# Antibody Fv design against a Thermomonas PqqD family protein

The target is a small PqqD family protein from Thermomonas sp., possibly one domain of a longer chain.

Target sequence: MEHRRLRRSPDALATQVDGDIMMLVLSTGMYHSLSGVAARIWEVLETPSTLDEISARIAEEYGVSLEQCRMDTQAFLADLSRAGLVDDFA

The binder is an antibody Fv, with the heavy and light chains each numbered sequentially.

Starting design: VH: EVQLVESGGGLVQPDGSLRLSCAVSGYTIGIGQTLNWIRQTPGKGLEWVASVLAYGWPDYNPSVKGRITISRDGSKNTFYLQMNSLRAEDTAVYYCAKEDVEGFIFWFDVWGQGTLVTVSS VL: DIQLTQSPSSLSASVGDRVTITCRASKSLRFFGNNQLNWYQQKPGRAPKLLIYAASNLQSGVPSRFSGSGSGTDFTLTISSLQPEDFATYYCQQSKKSLLTFGQGTKVEIK

Predicted structure:
Amino acid sequence: MEHRRLRRSPDALATQVDGDIMMLVLSTGMYHSLSGVAARIWEVLETPSTLDEISARIAEEYGVSLEQCRMDTQAFLADLSRAGLVDDFA
Amino acid sequence: EVQLVESGGGLVQPDGSLRLSCAVSGYTIGIGQTLNWIRQTPGKGLEWVASVLAYGWPDYNPSVKGRITISRDGSKNTFYLQMNSLRAEDTAVYYCAKEDVEGFIFWFDVWGQGTLVTVSS
Amino acid sequence: DIQLTQSPSSLSASVGDRVTITCRASKSLRFFGNNQLNWYQQKPGRAPKLLIYAASNLQSGVPSRFSGSGSGTDFTLTISSLQPEDFATYYCQQSKKSLLTFGQGTKVEIK
């Protein structure tokens, strides 16, 4: 599970506005806005990535413990999946 | 031990407002902590109402969007549900529930005892 | 939207009986090879209590007579030997997609 790659869903349209990311989920019509670390995680997902790859990059960039970062990133990626914004790259 | 205690329920008139609180003990609310509000009408099933997701991202059941705001206050270790423009169909027991995650699978592992909201005409 | 339909709506059984409750989802609950379906027990006047997560994983502290099985759209909660304290209503719940949904519940009465 931790070794599976996540990708941005093709159902998600996103654009960057002043460091924030504005997103529309096509199938639901729901809008979302990401900022800060959340926006950075979305940028990393420009390339299909594993939880461990994302966590390591975010922990280094923000100077936080890898253990806490992995937990927070895991919760966020599950939320993105719940919202239809990421899926399994397989 | 994680415990959740809801408060703020009561009797309210239609179009009234209430603020429900979920006091958390046994852990400190952080950025990655997700909490949900779920309601149950008397004699009926369970309905998800709203979530505060990781990084503070709120999500709402469409049936309550625009009338309900979920938020958190880490300094008080408390989550809130602000309910406005209340209707008879909002009468329910409101639970807060802690989300737990493994991989990308999640569930509600700890629930509060619930607080009753009654909207009378 | 993912709708969950439980069957039966209610049942009566004797202590020691094997009890089976089904939950059918309107769409597959699979994600990364796992199923986003949970089971809860609720006794009168109390909050729901988690029994099974991700279709088949037994929550800590839940008796081993409870088990879950199934995949995709069809799921089963089994109580292998019903006990008097198992009188309750049981709910399935999906967490695959936002608008999180619950089944309508199954009331188990012990005769």

The target's site includes the helical residues V37, A38 and I41, a helical stretch from C69 to A83, and nearby strand and loop residues such as R4, H32, L34 and D88.

All structures and binding outcomes here come from computation, not measurement. Each variant is built on and compared with the reference, the best design so far. The first reference is the starting design, which has no reliably modelled pose.

## Heavy G32S and light S98A

When heavy G32S and light S98A are introduced, predicted binding improves. A defined complex appears. Heavy S32, in CDR-H1, packs against target D72 and hydrogen-bonds to it, which a glycine has no side chain to do. Light A98, in CDR-L3, forms a backbone-to-backbone hydrogen bond with target R82. Neither edit can be credited alone, and both carry forward.

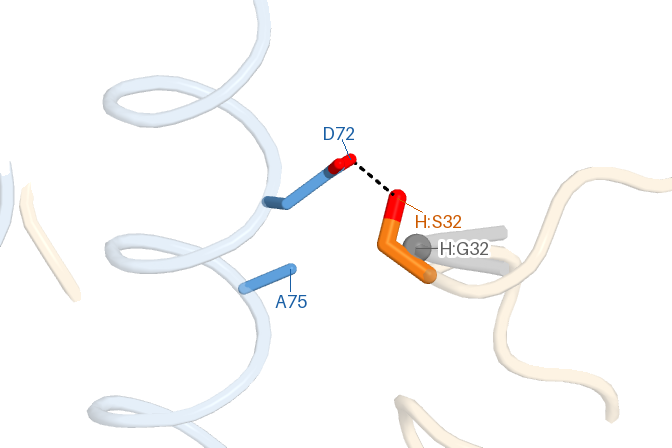
Heavy G32S near target D72 and A75, with the old side chain gray, the new one orange and target residues blue. Each close-up shows one of several predicted models, with close polar atoms joined by dashes; a bond that most other predictions lack is treated as absent in the text.

## Heavy Y55T

With heavy Y55T, the complex is expected to be much less stable. The CDR-H2 tyrosine rests on target V37, A38 and F76, and without it the pose becomes uncertain. Threonine is probably too short to cover this hydrophobic patch.

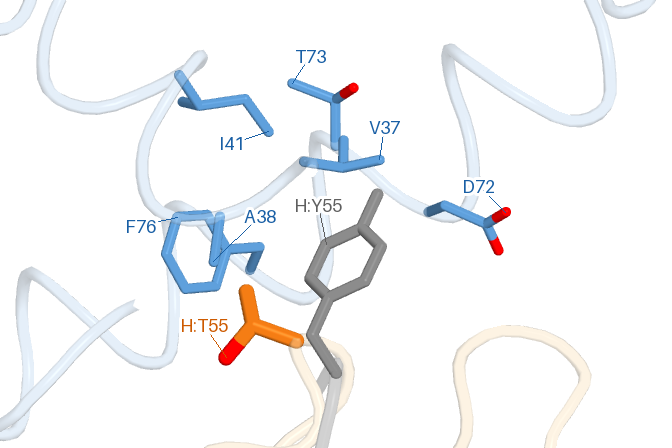
Heavy Y55T overlaid on the reference pose, near target V37, A38 and F76.

## Heavy Y55N

Honestly, the heavy Y55N mutant looks like a big step backward in the model. No dependable pose remains. A small polar amide seems a poor substitute for a ring against target V37, A38 and F76.

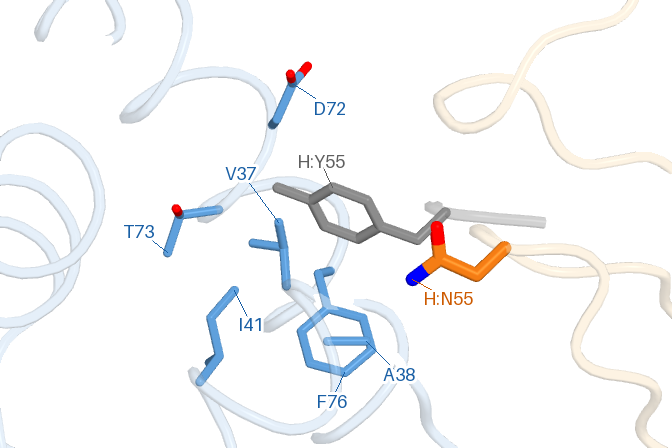
Heavy Y55N with target V37, A38 and F76.

## Heavy Y55H

Predicted binding strength for heavy Y55H is far lower than for the reference. Histidine keeps a ring, yet the pose is again unresolved. That ring may be too small and polar for the patch tyrosine covers.

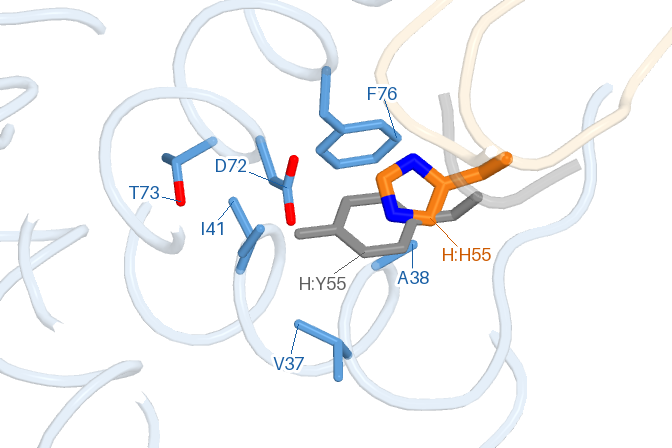
Heavy Y55H beside target V37, A38 and F76.

## Heavy L53N and light K97S

Heavy L53N with light K97S: probable severe impairment. In the reference, heavy L53 in CDR-H2 packs against target D79 and R82, while light K97 in CDR-L3 only grazes target S81, R82 and G84. The variant has no clear pose, and this pair alone cannot show which edit is responsible.

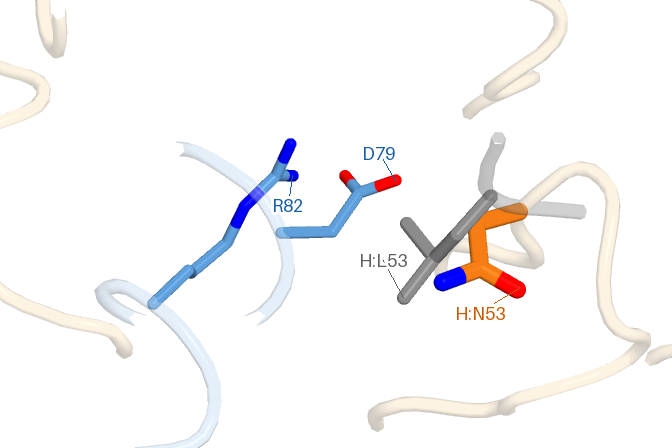
Heavy L53N, from the paired edits, near target D79 and R82.

## Heavy L53N

When heavy L53N is introduced alone, predicted binding weakens sharply. This edit is enough to unsettle the pose. Although target D79 and R82 are charged, their side-chain carbons offer a packing surface that leucine probably suits better than asparagine.

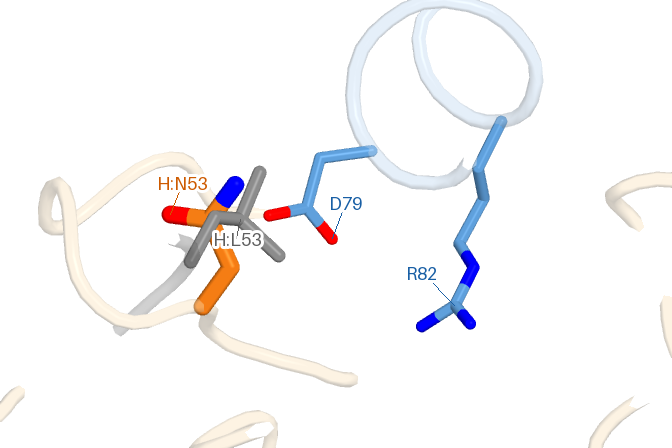
Heavy L53N with target D79 and R82.

## Heavy F106W

Assuming the binder acquires heavy F106W, the modelled complex is far less stable. The CDR-H3 phenylalanine lies against target R82, whereas tryptophan yields no trustworthy pose. Both rings can pack on arginine, so extra bulk is a plausible cause.

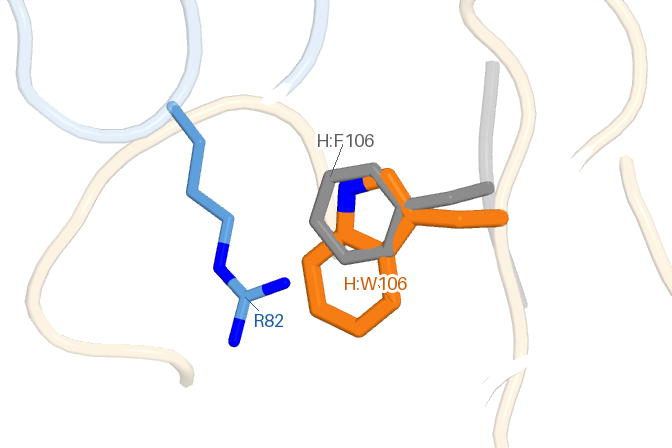
Heavy F106W beside target R82.

## Heavy A54P

The heavy A54P mutant looks much worse in the prediction. This CDR-H2 alanine packs on target F76, and its backbone hydrogen-bonds to target D79. Proline lacks a backbone NH and restricts loop shape, either of which could explain why no clear pose survives.

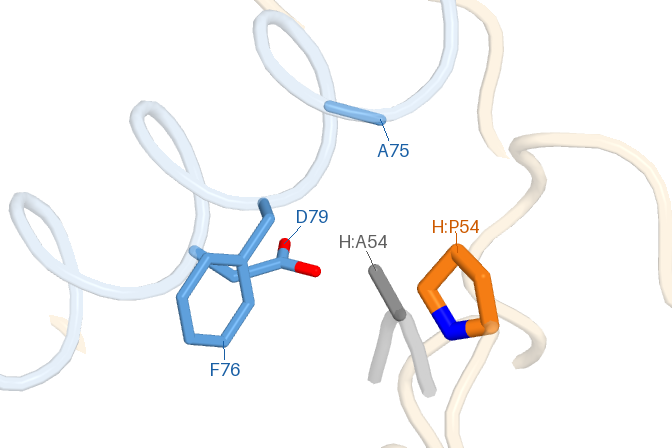
Heavy A54P overlaid on the reference pose, near target A75, F76 and D79.

## Light L100F

Computed binding strength for light L100F falls far below the reference. The CDR-L3 leucine only brushes target R82, yet phenylalanine leaves the pose undefined. So faint a contact does not explain the loss, though the ring might crowd neighboring loops.

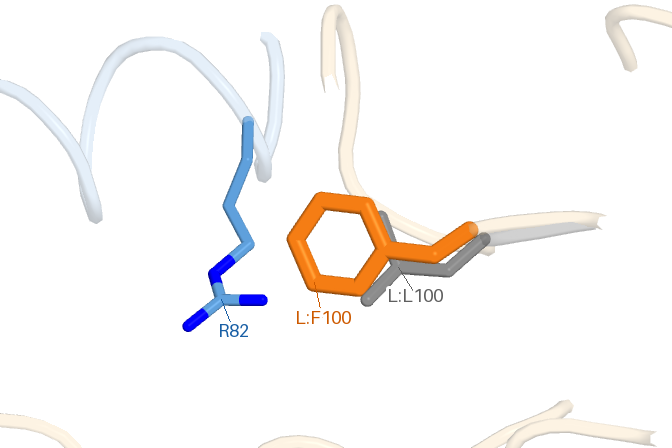
Light L100F overlaid on the reference pose, near target R82.

## Heavy Y55I and heavy F106Y

Heavy Y55I with heavy F106Y: a large predicted impairment. Isoleucine removes the ring lying on target V37, A38 and F76, while tyrosine adds a hydroxyl to the ring beside target R82. No reliable pose results, and the two effects cannot be separated.

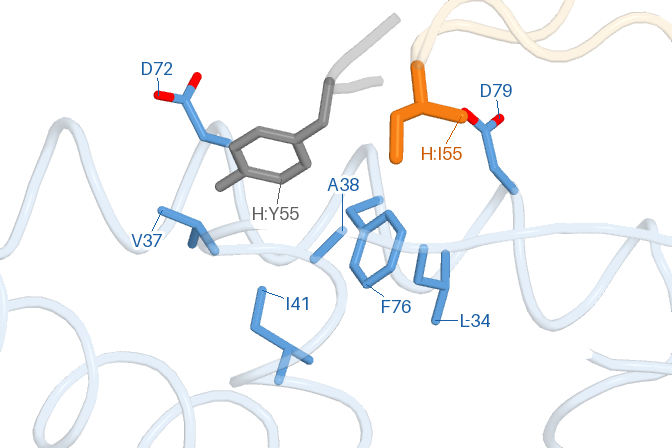
Heavy Y55I with target V37, A38, I41 and F76.

## Heavy D59E

When heavy D59E is introduced, predicted binding weakens. The CDR-H2 aspartate sits at the edge of the interface, just reaching target M30 and H32. Glutamate leaves the pose uncertain, perhaps because a longer acidic side chain is harder to accommodate.

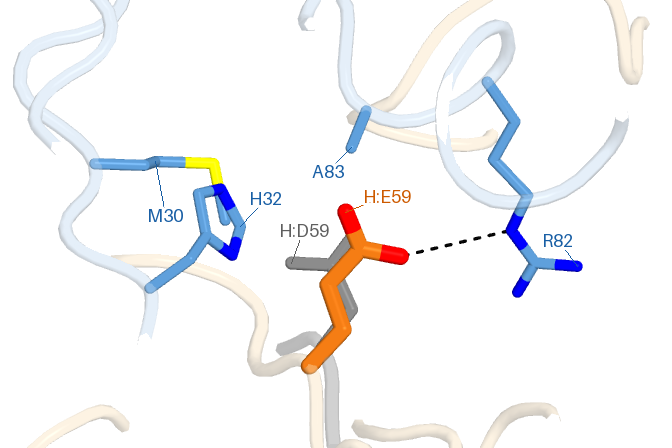
Heavy D59E near target M30 and H32.

## Heavy I31L

With heavy I31L, the complex is expected to be much less stable. The CDR-H1 isoleucine has only a glancing contact with target D72, but leucine gives no settled pose. The contacts offer little explanation, and the different branching may alter the loop.

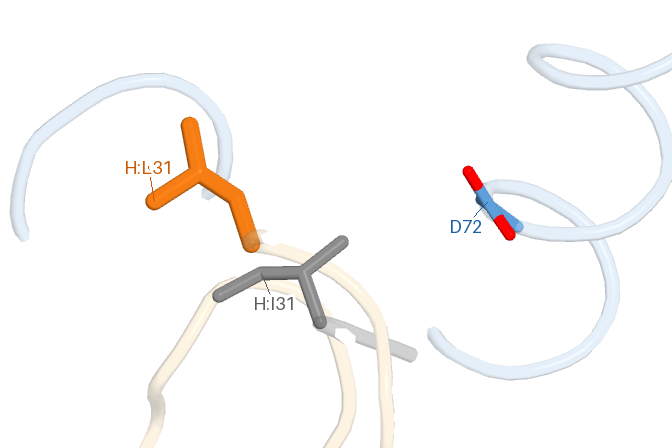
Heavy I31L near target D72.

## Heavy D59S

The heavy D59S mutant looks like a major improvement in the model. Serine gives up the faint contacts with target M30 and H32 and makes no lasting ones itself. Elsewhere, heavy Y55 gains packing on target D72, heavy F106 on target A78 and light F31 on target R82, while heavy F104 loses target L77.

Together with heavy D59E, this suggests that a small neutral residue here lets the binder seat better than an acid does. This variant becomes the reference.

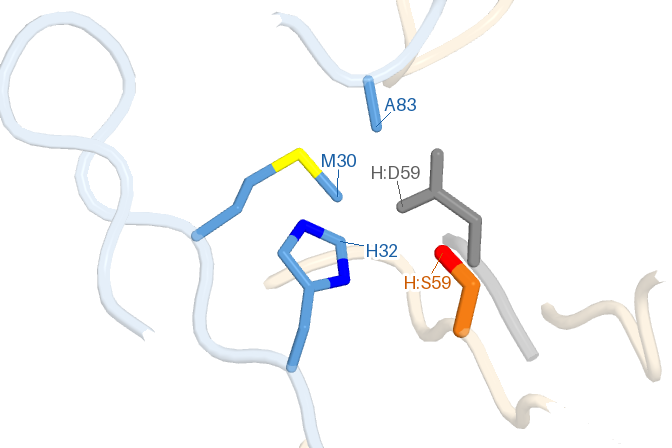
Heavy D59S with target M30, H32 and A83.

## Heavy S32I

Predicted binding strength for heavy S32I is lower than for the reference. Serine's hydrogen bond and packing with target D72 disappear, and isoleucine finds no stable contact. A bulky nonpolar group is probably a poor partner for the carboxylate.

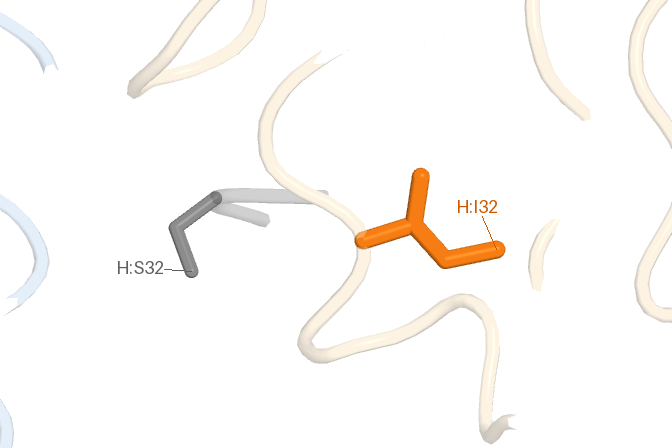
Heavy S32I, with the reference binder overlaid on the new pose and no target residue close enough to draw.

## Heavy S32T

Heavy S32T on the target: probable major impairment. Threonine keeps both the hydrogen bond and the packing with target D72, but heavy Y55 loses its own contact with that residue. A hydroxyl is therefore not sufficient, and the added methyl may shift the fit. The contacts do not explain why threonine fares worse than isoleucine.

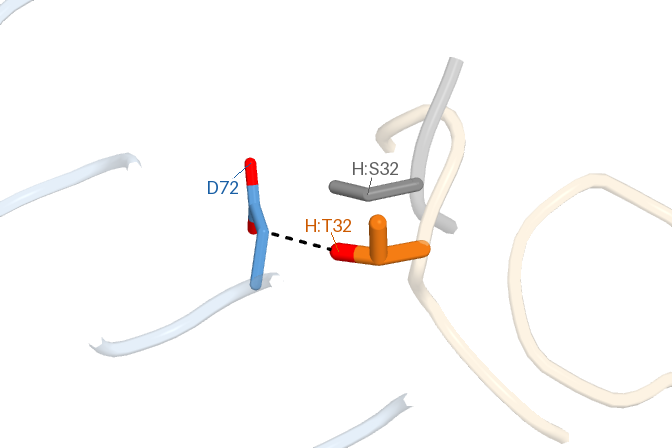
Heavy S32T beside target D72.

## Heavy Y55D and light S95T

When heavy Y55D and light S95T are introduced, predicted binding weakens greatly. Heavy Y55 now spans target V37, A38, I41, D72 and F76, whereas light S95 in CDR-L3 only skims target R82. The variant lacks a clear pose. An acid facing a hydrophobic patch and target D72 is a likely liability, but neither edit is isolated.

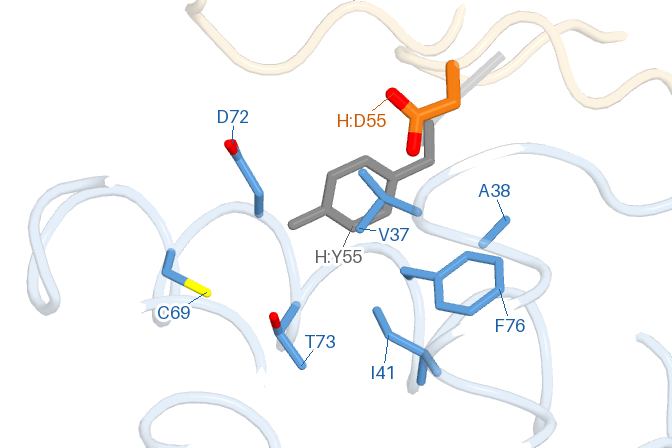
Heavy Y55D overlaid on the reference pose, near target V37, A38, I41, D72 and F76.

## Heavy Y55R

Assuming the binder acquires heavy Y55R, the modelled complex is far less stable. Arginine could in principle pair with target D72, but no dependable pose emerges. As with the other replacements, the patch around target V37 and F76 seems to prefer a large, uncharged ring.

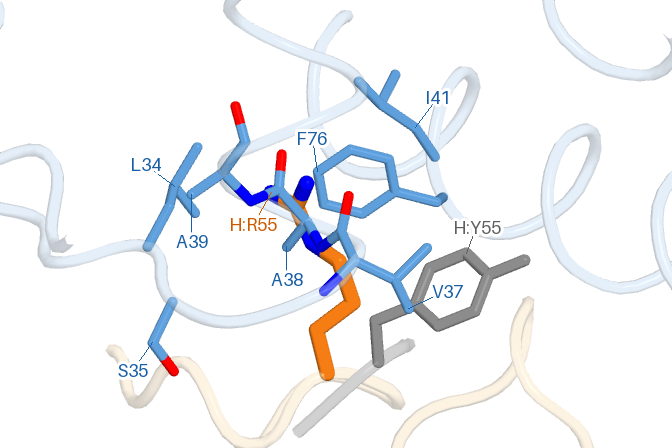
Heavy Y55R overlaid on the reference pose, near target V37, A38, I41 and F76.

## Light F32Y

The light F32Y mutant looks like a large step forward in the prediction. In CDR-L1, phenylalanine packs on target R4, S81 and D88. Tyrosine keeps R4 and D88 but leaves S81, and heavy Y55 gains packing on target T73. The hydroxyl may suit these charged surroundings, although no hydrogen bond from it appears, so the contacts explain the gain only partly. The edit is kept.

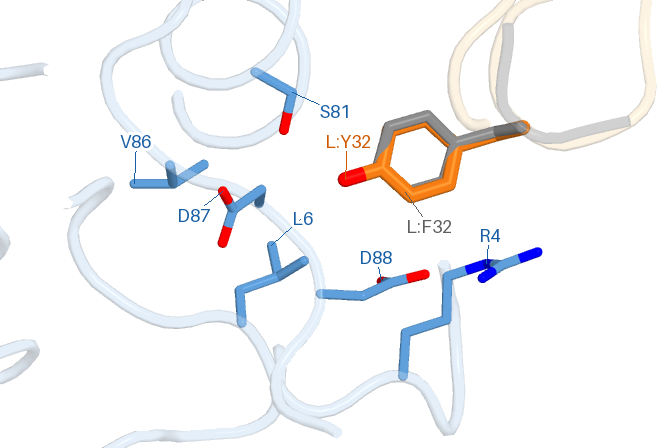
Light F32Y with target R4, S81 and D88.

## The resulting design

The best design carries heavy G32S, heavy D59S, light S98A and light F32Y. It has a confidently modelled interface and is predicted to bind far better than the start.

Final design: VH: EVQLVESGGGLVQPDGSLRLSCAVSGYTIGISQTLNWIRQTPGKGLEWVASVLAYGWPSYNPSVKGRITISRDGSKNTFYLQMNSLRAEDTAVYYCAKEDVEGFIFWFDVWGQGTLVTVSS VL: DIQLTQSPSSLSASVGDRVTITCRASKSLRFYGNNQLNWYQQKPGRAPKLLIYAASNLQSGVPSRFSGSGSGTDFTLTISSLQPEDFATYYCQQSKKALLTFGQGTKVEIK

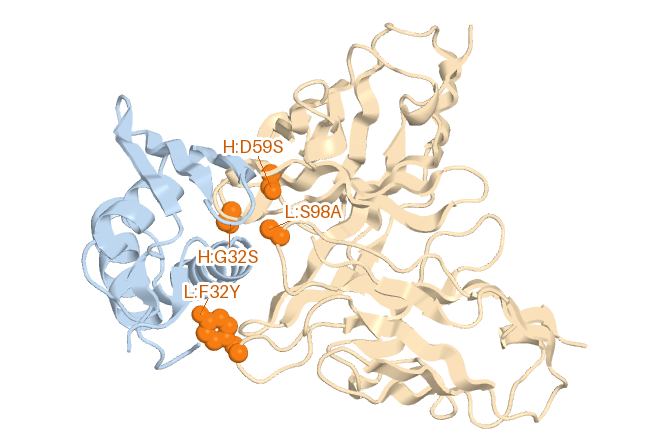
The final complex, with the target pale blue, the binder pale orange and side chains that differ from the start as orange spheres.

## What the target wants from a binder

The predictions favor an aromatic CDR-H2 over the target's hydrophobic surface. Heavy Y55 covers target V37, A38, I41, D72, T73 and F76, and hydrogen-bonds to T73. Heavy W57, never edited, spans target H32, L34, F76, D79, L80, A83 and L85, with a hydrogen bond to H32. Beside them, the model prefers leucine at heavy 53 and alanine at heavy 54.

Target R82 is a second focus. Heavy F106, light F31 and light L100 pack against it, the light A98 backbone hydrogen-bonds to it, and heavy E99 forms a salt bridge with it despite lying near the like-charged target D79. Heavy F104 extends the interface to target M1, R4, A78 and S81.

At the edges, the predictions favor serine at heavy 32 facing target D72, a small neutral residue at heavy 59, and tyrosine at light 32 against target R4 and D88. They disfavor smaller or charged replacements for heavy Y55, asparagine at heavy 53, proline at heavy 54, branching at heavy 32, acids at heavy 59, and extra bulk at heavy 106 or light 100. Even a conservative swap at a faint contact, such as heavy I31L, can carry a large predicted cost.